Researcher: A lone phenylalanine sits on the helix of this site, beside a stretch of strand. The target is a DUF2188 domain-containing protein, possibly one domain of it: MPKGIVLLATPEGWRHSVLTEDGGMHCGRLTDVSVNADPAEARAAAAATVAELAHDFHETRVDVTWNPPREPGSWTAQVTVAASSPNTFP

The starting binder is a nanobody: EVQLVESGGGLVQPGRSLTLSCAASGFTVSTYVMGWYRQAPGKQRELVAAIRPGYDLEADSVKGRFTISRDNAKNSIYLQMNSLRPEDTALYYCAAGKRLRPDMDYWGQGTQVTVSS

Structure prediction before any mutation:
Amino acid sequence: MPKGIVLLATPEGWRHSVLTEDGGMHCGRLTDVSVNADPAEARAAAAATVAELAHDFHETRVDVTWNPPREPGSWTAQVTVAASSPNTFP
Amino acid sequence: EVQLVESGGGLVQPGRSLTLSCAASGFTVSTYVMGWYRQAPGKQRELVAAIRPGYDLEADSVKGRFTISRDNAKNSIYLQMNSLRPEDTALYYCAAGKRLRPDMDYWGQGTQVTVSS
Repeated sequence: MPKGIVLLATPEGWRHSVLTEDGGMHCGRLTDVSVNADPAEARAAAAATVAELAHDFHETRVDVTWNPPREPGSWTAQVTVAASSPNTFP
Repeated sequence: EVQLVESGGGLVQPGRSLTLSCAASGFTVSTYVMGWYRQAPGKQRELVAAIRPGYDLEADSVKGRFTISRDNAKNSIYLQMNSLRPEDTALYYCAAGKRLRPDMDYWGQGTQVTVSS
């Protein structure tokens, strides 16, 4: 179950790591995000990937909250289980 | 008819490398979620690596030693396994589906990898 994200800008492209509740980590590449993309676009893609993984693999809805940046080219986020909810509908 | 045929397993010494292949037919690998799973005796089957449009992932249990790749021209995926350890000994499965899940839609027969002196 995802609990965190690490996003890295590299010369070859964007890499992501998905931290799991059991202390593990899944590392990989975001291949649909241009190496020159705005970091906000890369963060949105990384969050969407984790939301999809939580939904498809774990049948769980999650919220992604990005931490304040501390280093250039590196971003981290917290992943929390969304409340099962009678949310407002359109 | 969908088929997944794994190859490349075998007996190897610790520290060596091995490449697993999975040839797919009946669908186009570039449009599906493809994954490698493994199952050691007495353990649950676990995800090792996955690739889909837009991203790929590898499990922390392999800690950067394994790399998944896709060759669309050959309609195949691969698992490059480096720095093999005895704990990597397992039956390795290729799997395919529209979503990444523990219970994927299609499975190969598996290929055995044994890492031993």

What holds them together?

Modeller: The structures and effects on binding all come from computation, with nothing measured. Numbering runs sequentially along each chain, without an antibody scheme. The binder's CDR2 pairs backbone to backbone with target Cys27, Arg29 and Thr31, while CDR3 rests against that phenylalanine, Phe57.

Researcher: What comes of serine in place of Arg52 and arginine in place of Glu58 in CDR2, with methionine in place of Leu100 in CDR3?

Modeller: The variant is predicted to weaken binding greatly. It has no reliable pose, so its contacts are unknown. Serine cannot keep Arg52's salt bridge to target Glu52, but any of the substitutions could be responsible.

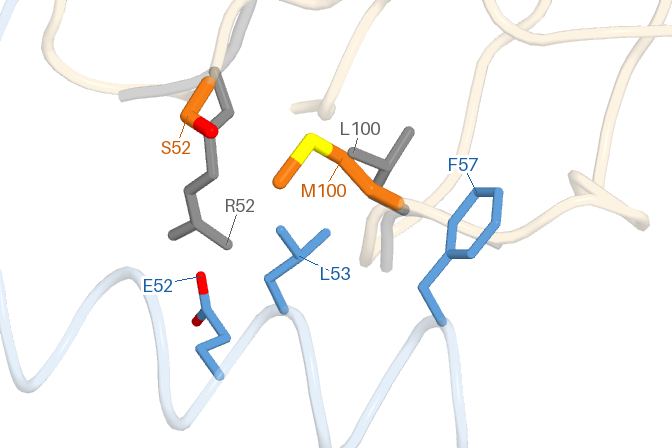
Binder Ser52 and Met100, overlaid on the starting pose near target Glu52 and Phe57, with old side chains gray, new ones orange and target residues blue. Dashes in these pictures mark polar contacts in a single prediction; the text counts only contacts that most of the models share.

Researcher: And asparagine in place of Pro53, glutamate in place of Asp56, both in CDR2, and leucine in place of CDR3's Pro102?

Modeller: That underperforms the start in silico. Glutamate keeps the salt bridge to target Arg29, but loses aspartate's side-chain hydrogen bond to that residue's backbone, and the bond to target His16 goes too. The longer acid may fit less well, though its effect is not isolated.

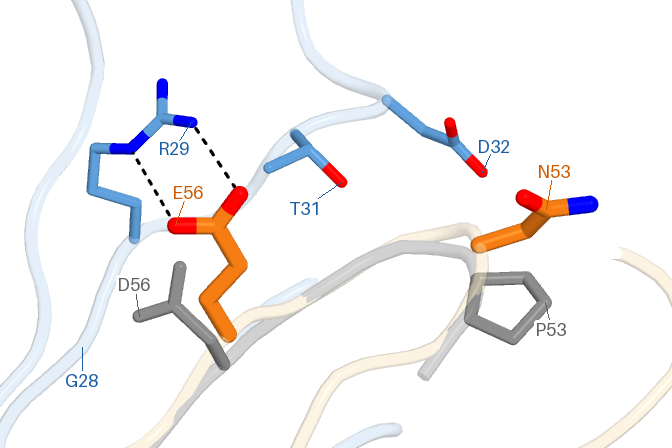
Binder substitutions Glu56 and Asn53 near target Arg29, Thr31 and Asp32.

Researcher: What about histidine in place of Gly54 and isoleucine in place of Ala59 in CDR2, plus phenylalanine in place of CDR3's Arg101?

Modeller: These are expected to hurt badly. Phenylalanine cannot reproduce Arg101's salt bridge to target Glu59, but without a dependable pose the cause stays open.

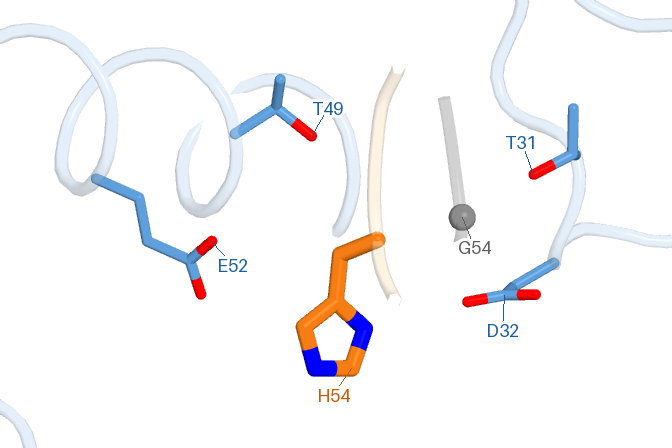
Histidine in place of binder Gly54, near target Thr31 and Asp32.

Researcher: Lysine in place of Arg52, tryptophan in place of CDR2's Tyr55, and arginine in place of Pro102?

Modeller: This variant outperforms the start in silico and becomes the best design so far. Lysine keeps the salt bridge to target Glu52 and adds packing against it. Tryptophan gives up tyrosine's contacts with target His16 and Leu30, but still meets Thr49 and hydrogen-bonds to Glu52. Arginine lies against target Phe57, as proline did. The credit cannot be divided.

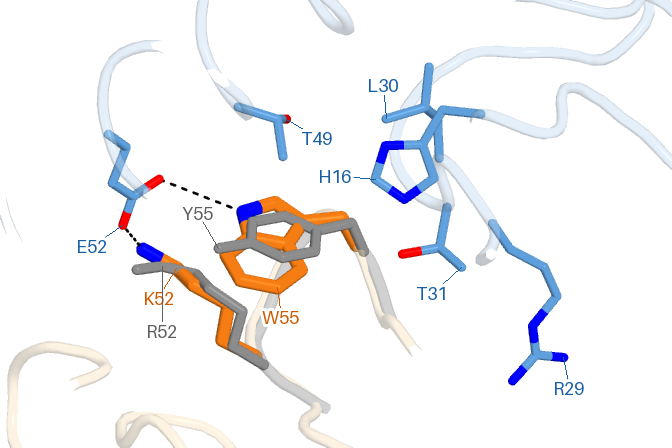
Binder substitutions Trp55 and Lys52 near target His16, Thr49 and Glu52.

Researcher: On that background, glutamine in place of Gly54 and leucine in place of Glu58?

Modeller: The pair is predicted to strengthen binding greatly, and both carry forward. Glutamine retains the backbone bonds to target Thr31 and adds packing and a backbone bond with Asp32. Leucine pairs with target Cys27 just as glutamate did, so any benefit there might come from shedding a charge.

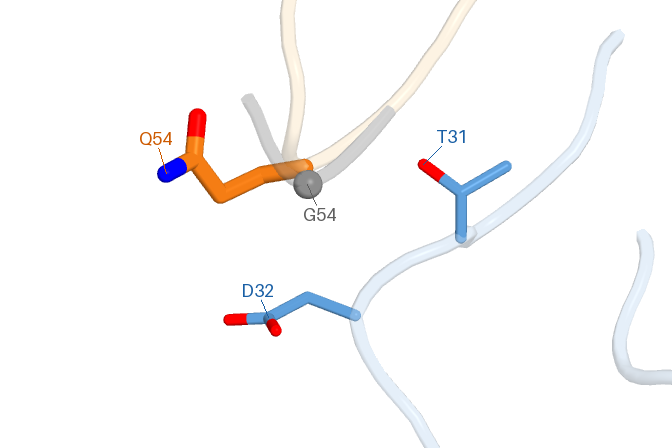
Glutamine in place of binder Gly54, beside target Thr31 and Asp32.

Researcher: How about lysine in place of Gln54, histidine in place of Leu58 and tryptophan in place of Ala59?

Modeller: Together they are expected to hurt. Lysine keeps glutamine's contacts, histidine adds a hydrogen bond to target Cys27, and tryptophan reaches target His26 and Leu53. However, binder Trp55 and Leu57 lose their packing against Leu53, perhaps crowded out.

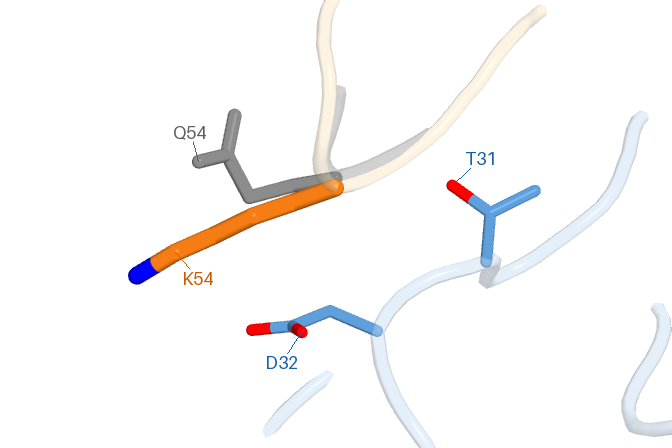
Lysine in place of binder Gln54, beside target Thr31 and Asp32.

Researcher: Isoleucine in place of CDR2's Leu57, alone?

Modeller: Predicted binding is about unchanged, and leucine stays. Isoleucine keeps target Leu53 but loses His16, His26 and Cys27, while framework Leu47 gains contact with target Phe57, possibly compensating.

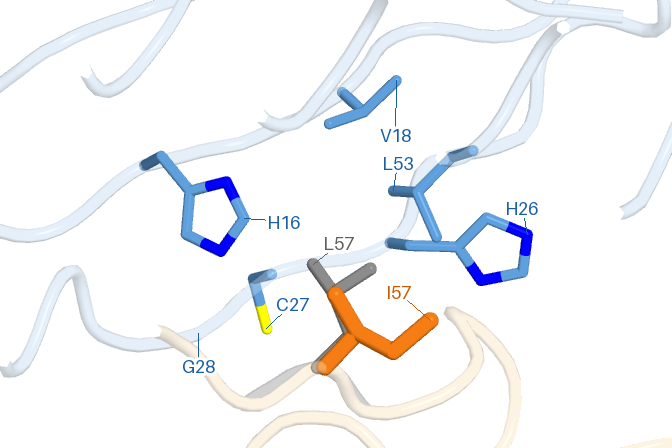
Isoleucine in place of binder Leu57, among target His16, His26, Cys27 and Leu53.

Researcher: Phenylalanine in place of binder Asp56, isoleucine in place of Leu58 and alanine in place of Leu100?

Modeller: In silico, this underperforms the best design so far by a wide margin. The strand pairing survives, but the salt bridge to target Arg29 disappears, and binder positions 100 and 102 both let go of target Phe57. Either loss could matter.

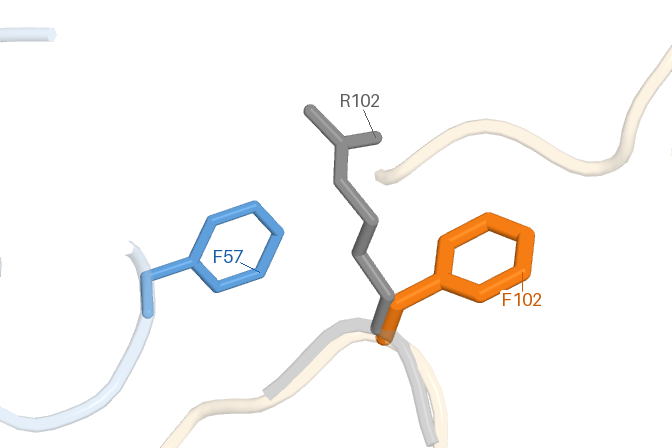
Phenylalanine in place of binder Arg102, beside target Phe57.

Researcher: And that single change, phenylalanine in place of Arg102?

Modeller: It is predicted to weaken binding. Arginine lies against target Phe57, whereas the new ring only grazes it. A long, flexible cation may suit that aromatic face better.

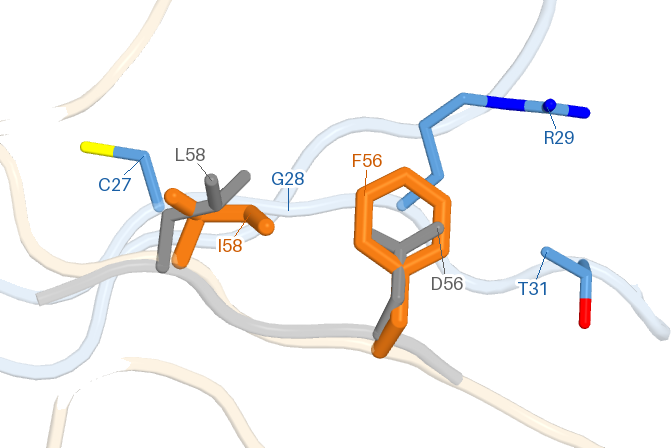
Binder substitutions Phe56 and Ile58 along target Cys27, Gly28 and Arg29.

Researcher: What about tyrosine in place of Trp55 and glutamate in place of Leu58?

Modeller: Restoring these starting residues is expected to hurt greatly. Tyrosine still hydrogen-bonds to target Glu52, but trades packing on Glu52 and Leu53 for His16 and Leu30. Glutamate keeps the backbone pairing, while binder Leu57 loses target Cys27 and Leu53. A looser hold on the helix may contribute.

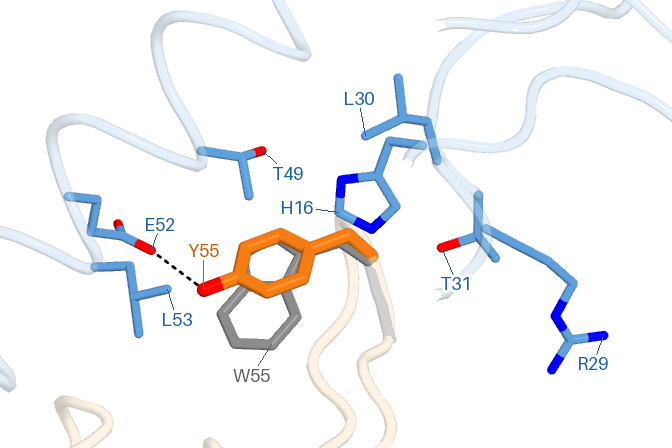
Tyrosine in place of binder Trp55, among target His16, Leu30, Glu52 and Leu53.

Researcher: Isoleucine in place of binder Asp56, with methionine in place of Arg102?

Modeller: Binding is predicted to weaken sharply. Methionine still touches target Phe57, but isoleucine cannot form the salt bridge or side-chain hydrogen bond to target Arg29. That again suggests aspartate matters, without isolating it.

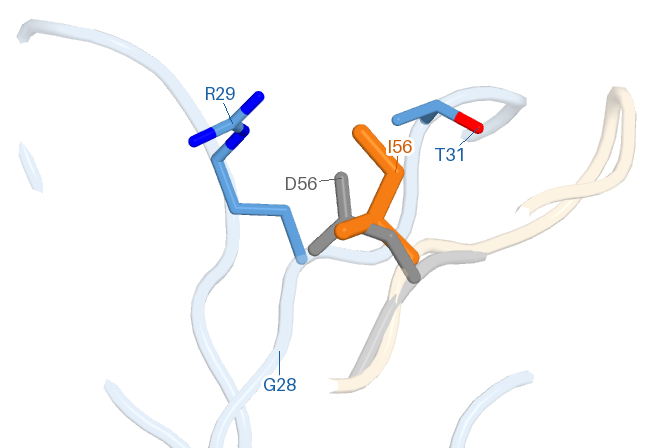
Isoleucine in place of binder Asp56, near target Arg29 and Thr31.

Researcher: Serine in place of Trp55 and methionine in place of Arg101?

Modeller: The variant heavily underperforms in silico, and no trustworthy pose emerges. Serine is presumably too small to cover target Thr49, Glu52 and Leu53, although losing Arg101 may also count.

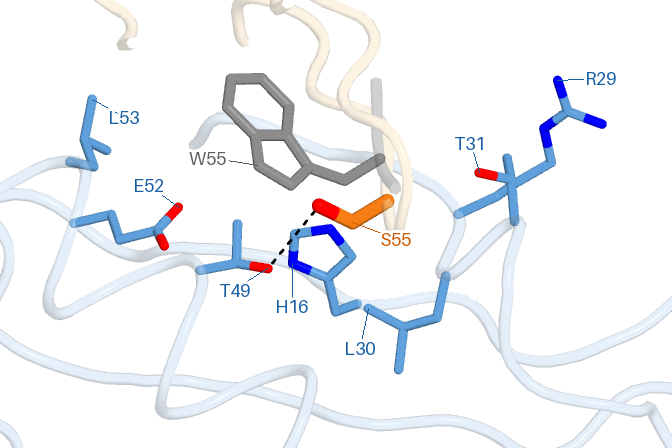
Serine in place of binder Trp55, near target Thr49, Glu52 and Leu53.

Researcher: Valine in place of Ala59?

Modeller: It is expected to help, and joins the best design so far. Alanine only brushes target His26, while valine packs against it. Framework Asp60 rearranges its hydrogen bonds to target Met25 and His26, and binder Leu57 loses some packing. A small branched side chain plausibly suits this strand.

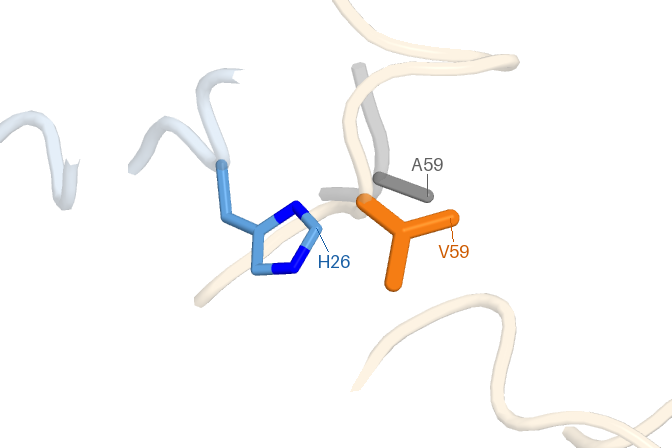
Valine in place of binder Ala59, beside target His26.

Researcher: Phenylalanine in place of Trp55?

Modeller: That alone is predicted to weaken binding greatly. The ring contacts target His16 and Leu30 instead of Glu52 and Leu53, and has no donor for the hydrogen bond to Glu52. Tryptophan probably serves by supplying both helix packing and that bond.

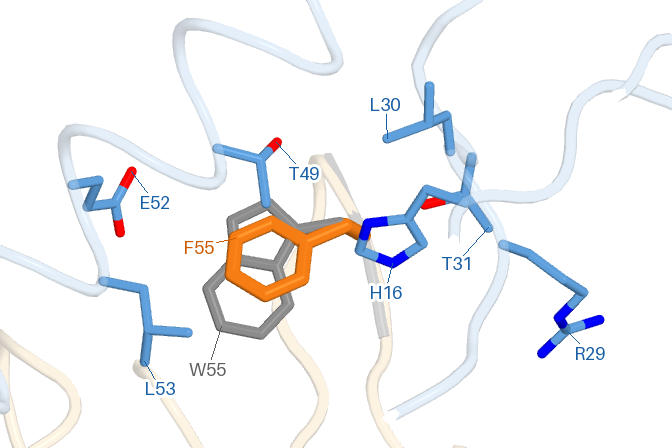
Phenylalanine in place of binder Trp55, among target His16, Leu30 and Glu52.

Researcher: Arginine in place of Gln54?

Modeller: It underperforms in silico, despite keeping glutamine's contacts and adding a salt bridge to target Asp32. The contacts do not explain this result.

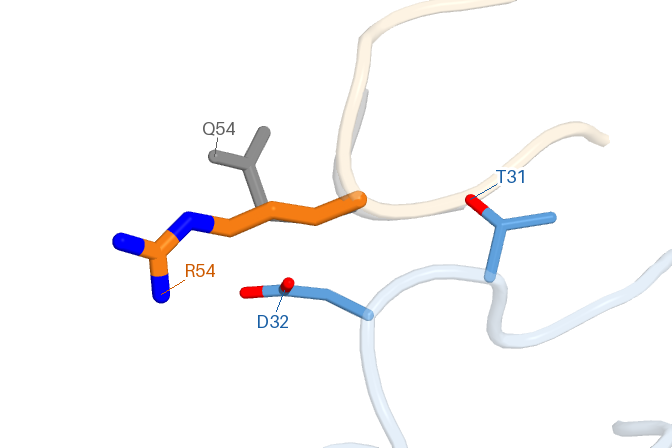
Arginine in place of binder Gln54, beside target Thr31 and Asp32.

Researcher: Tyrosine in place of Arg101?

Modeller: This is expected to hurt considerably. Arginine only skims the target, while tyrosine packs against target Asp56. But binder Leu100 loses its backbone hydrogen bond to target Phe57, suggesting that the ring shifts CDR3.

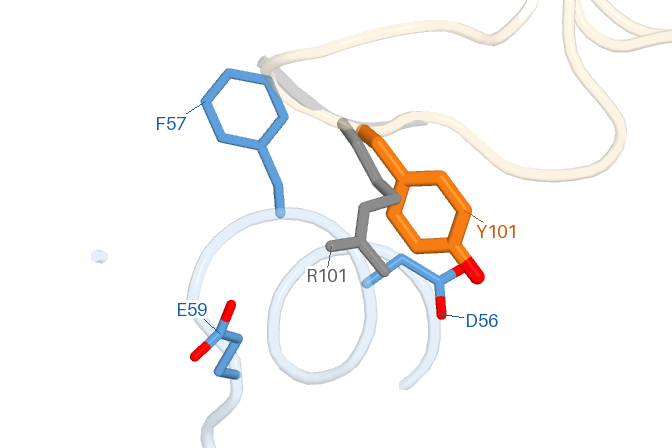
Tyrosine in place of binder Arg101, near target Asp56, Phe57 and Glu59.

Researcher: Which design is best overall?

Modeller: The one carrying Lys52, Gln54, Trp55, Leu58, Val59 and Arg102. It far outperforms the start in silico, with a confidently predicted interface: EVQLVESGGGLVQPGRSLTLSCAASGFTVSTYVMGWYRQAPGKQRELVAAIKPQWDLLVDSVKGRFTISRDNAKNSIYLQMNSLRPEDTALYYCAAGKRLRRDMDYWGQGTQVTVSS

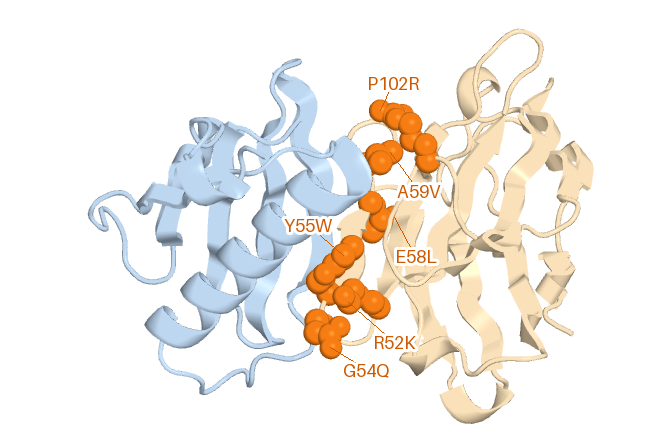
The final complex, with the target pale blue, the binder pale orange and substituted side chains as orange spheres.

Researcher: What does this target want from a binder?

Modeller: The predictions favor a CDR2 paired along the target's strand, with Trp55 packing on the helix and donating a hydrogen bond to target Glu52. They favor binder Asp56 opposite target Arg29, and compact Val59 against target His26. Positive Lys52 and uncharged Gln54 and Leu58 are favored too, though their gains come in combinations. In CDR3, they favor Leu100 and Arg102 against target Phe57, with Arg101 retained between them. They disfavor phenylalanine at binder position 55 or 102, tyrosine at 101, arginine at 54 and, less certainly, replacing binder Asp56.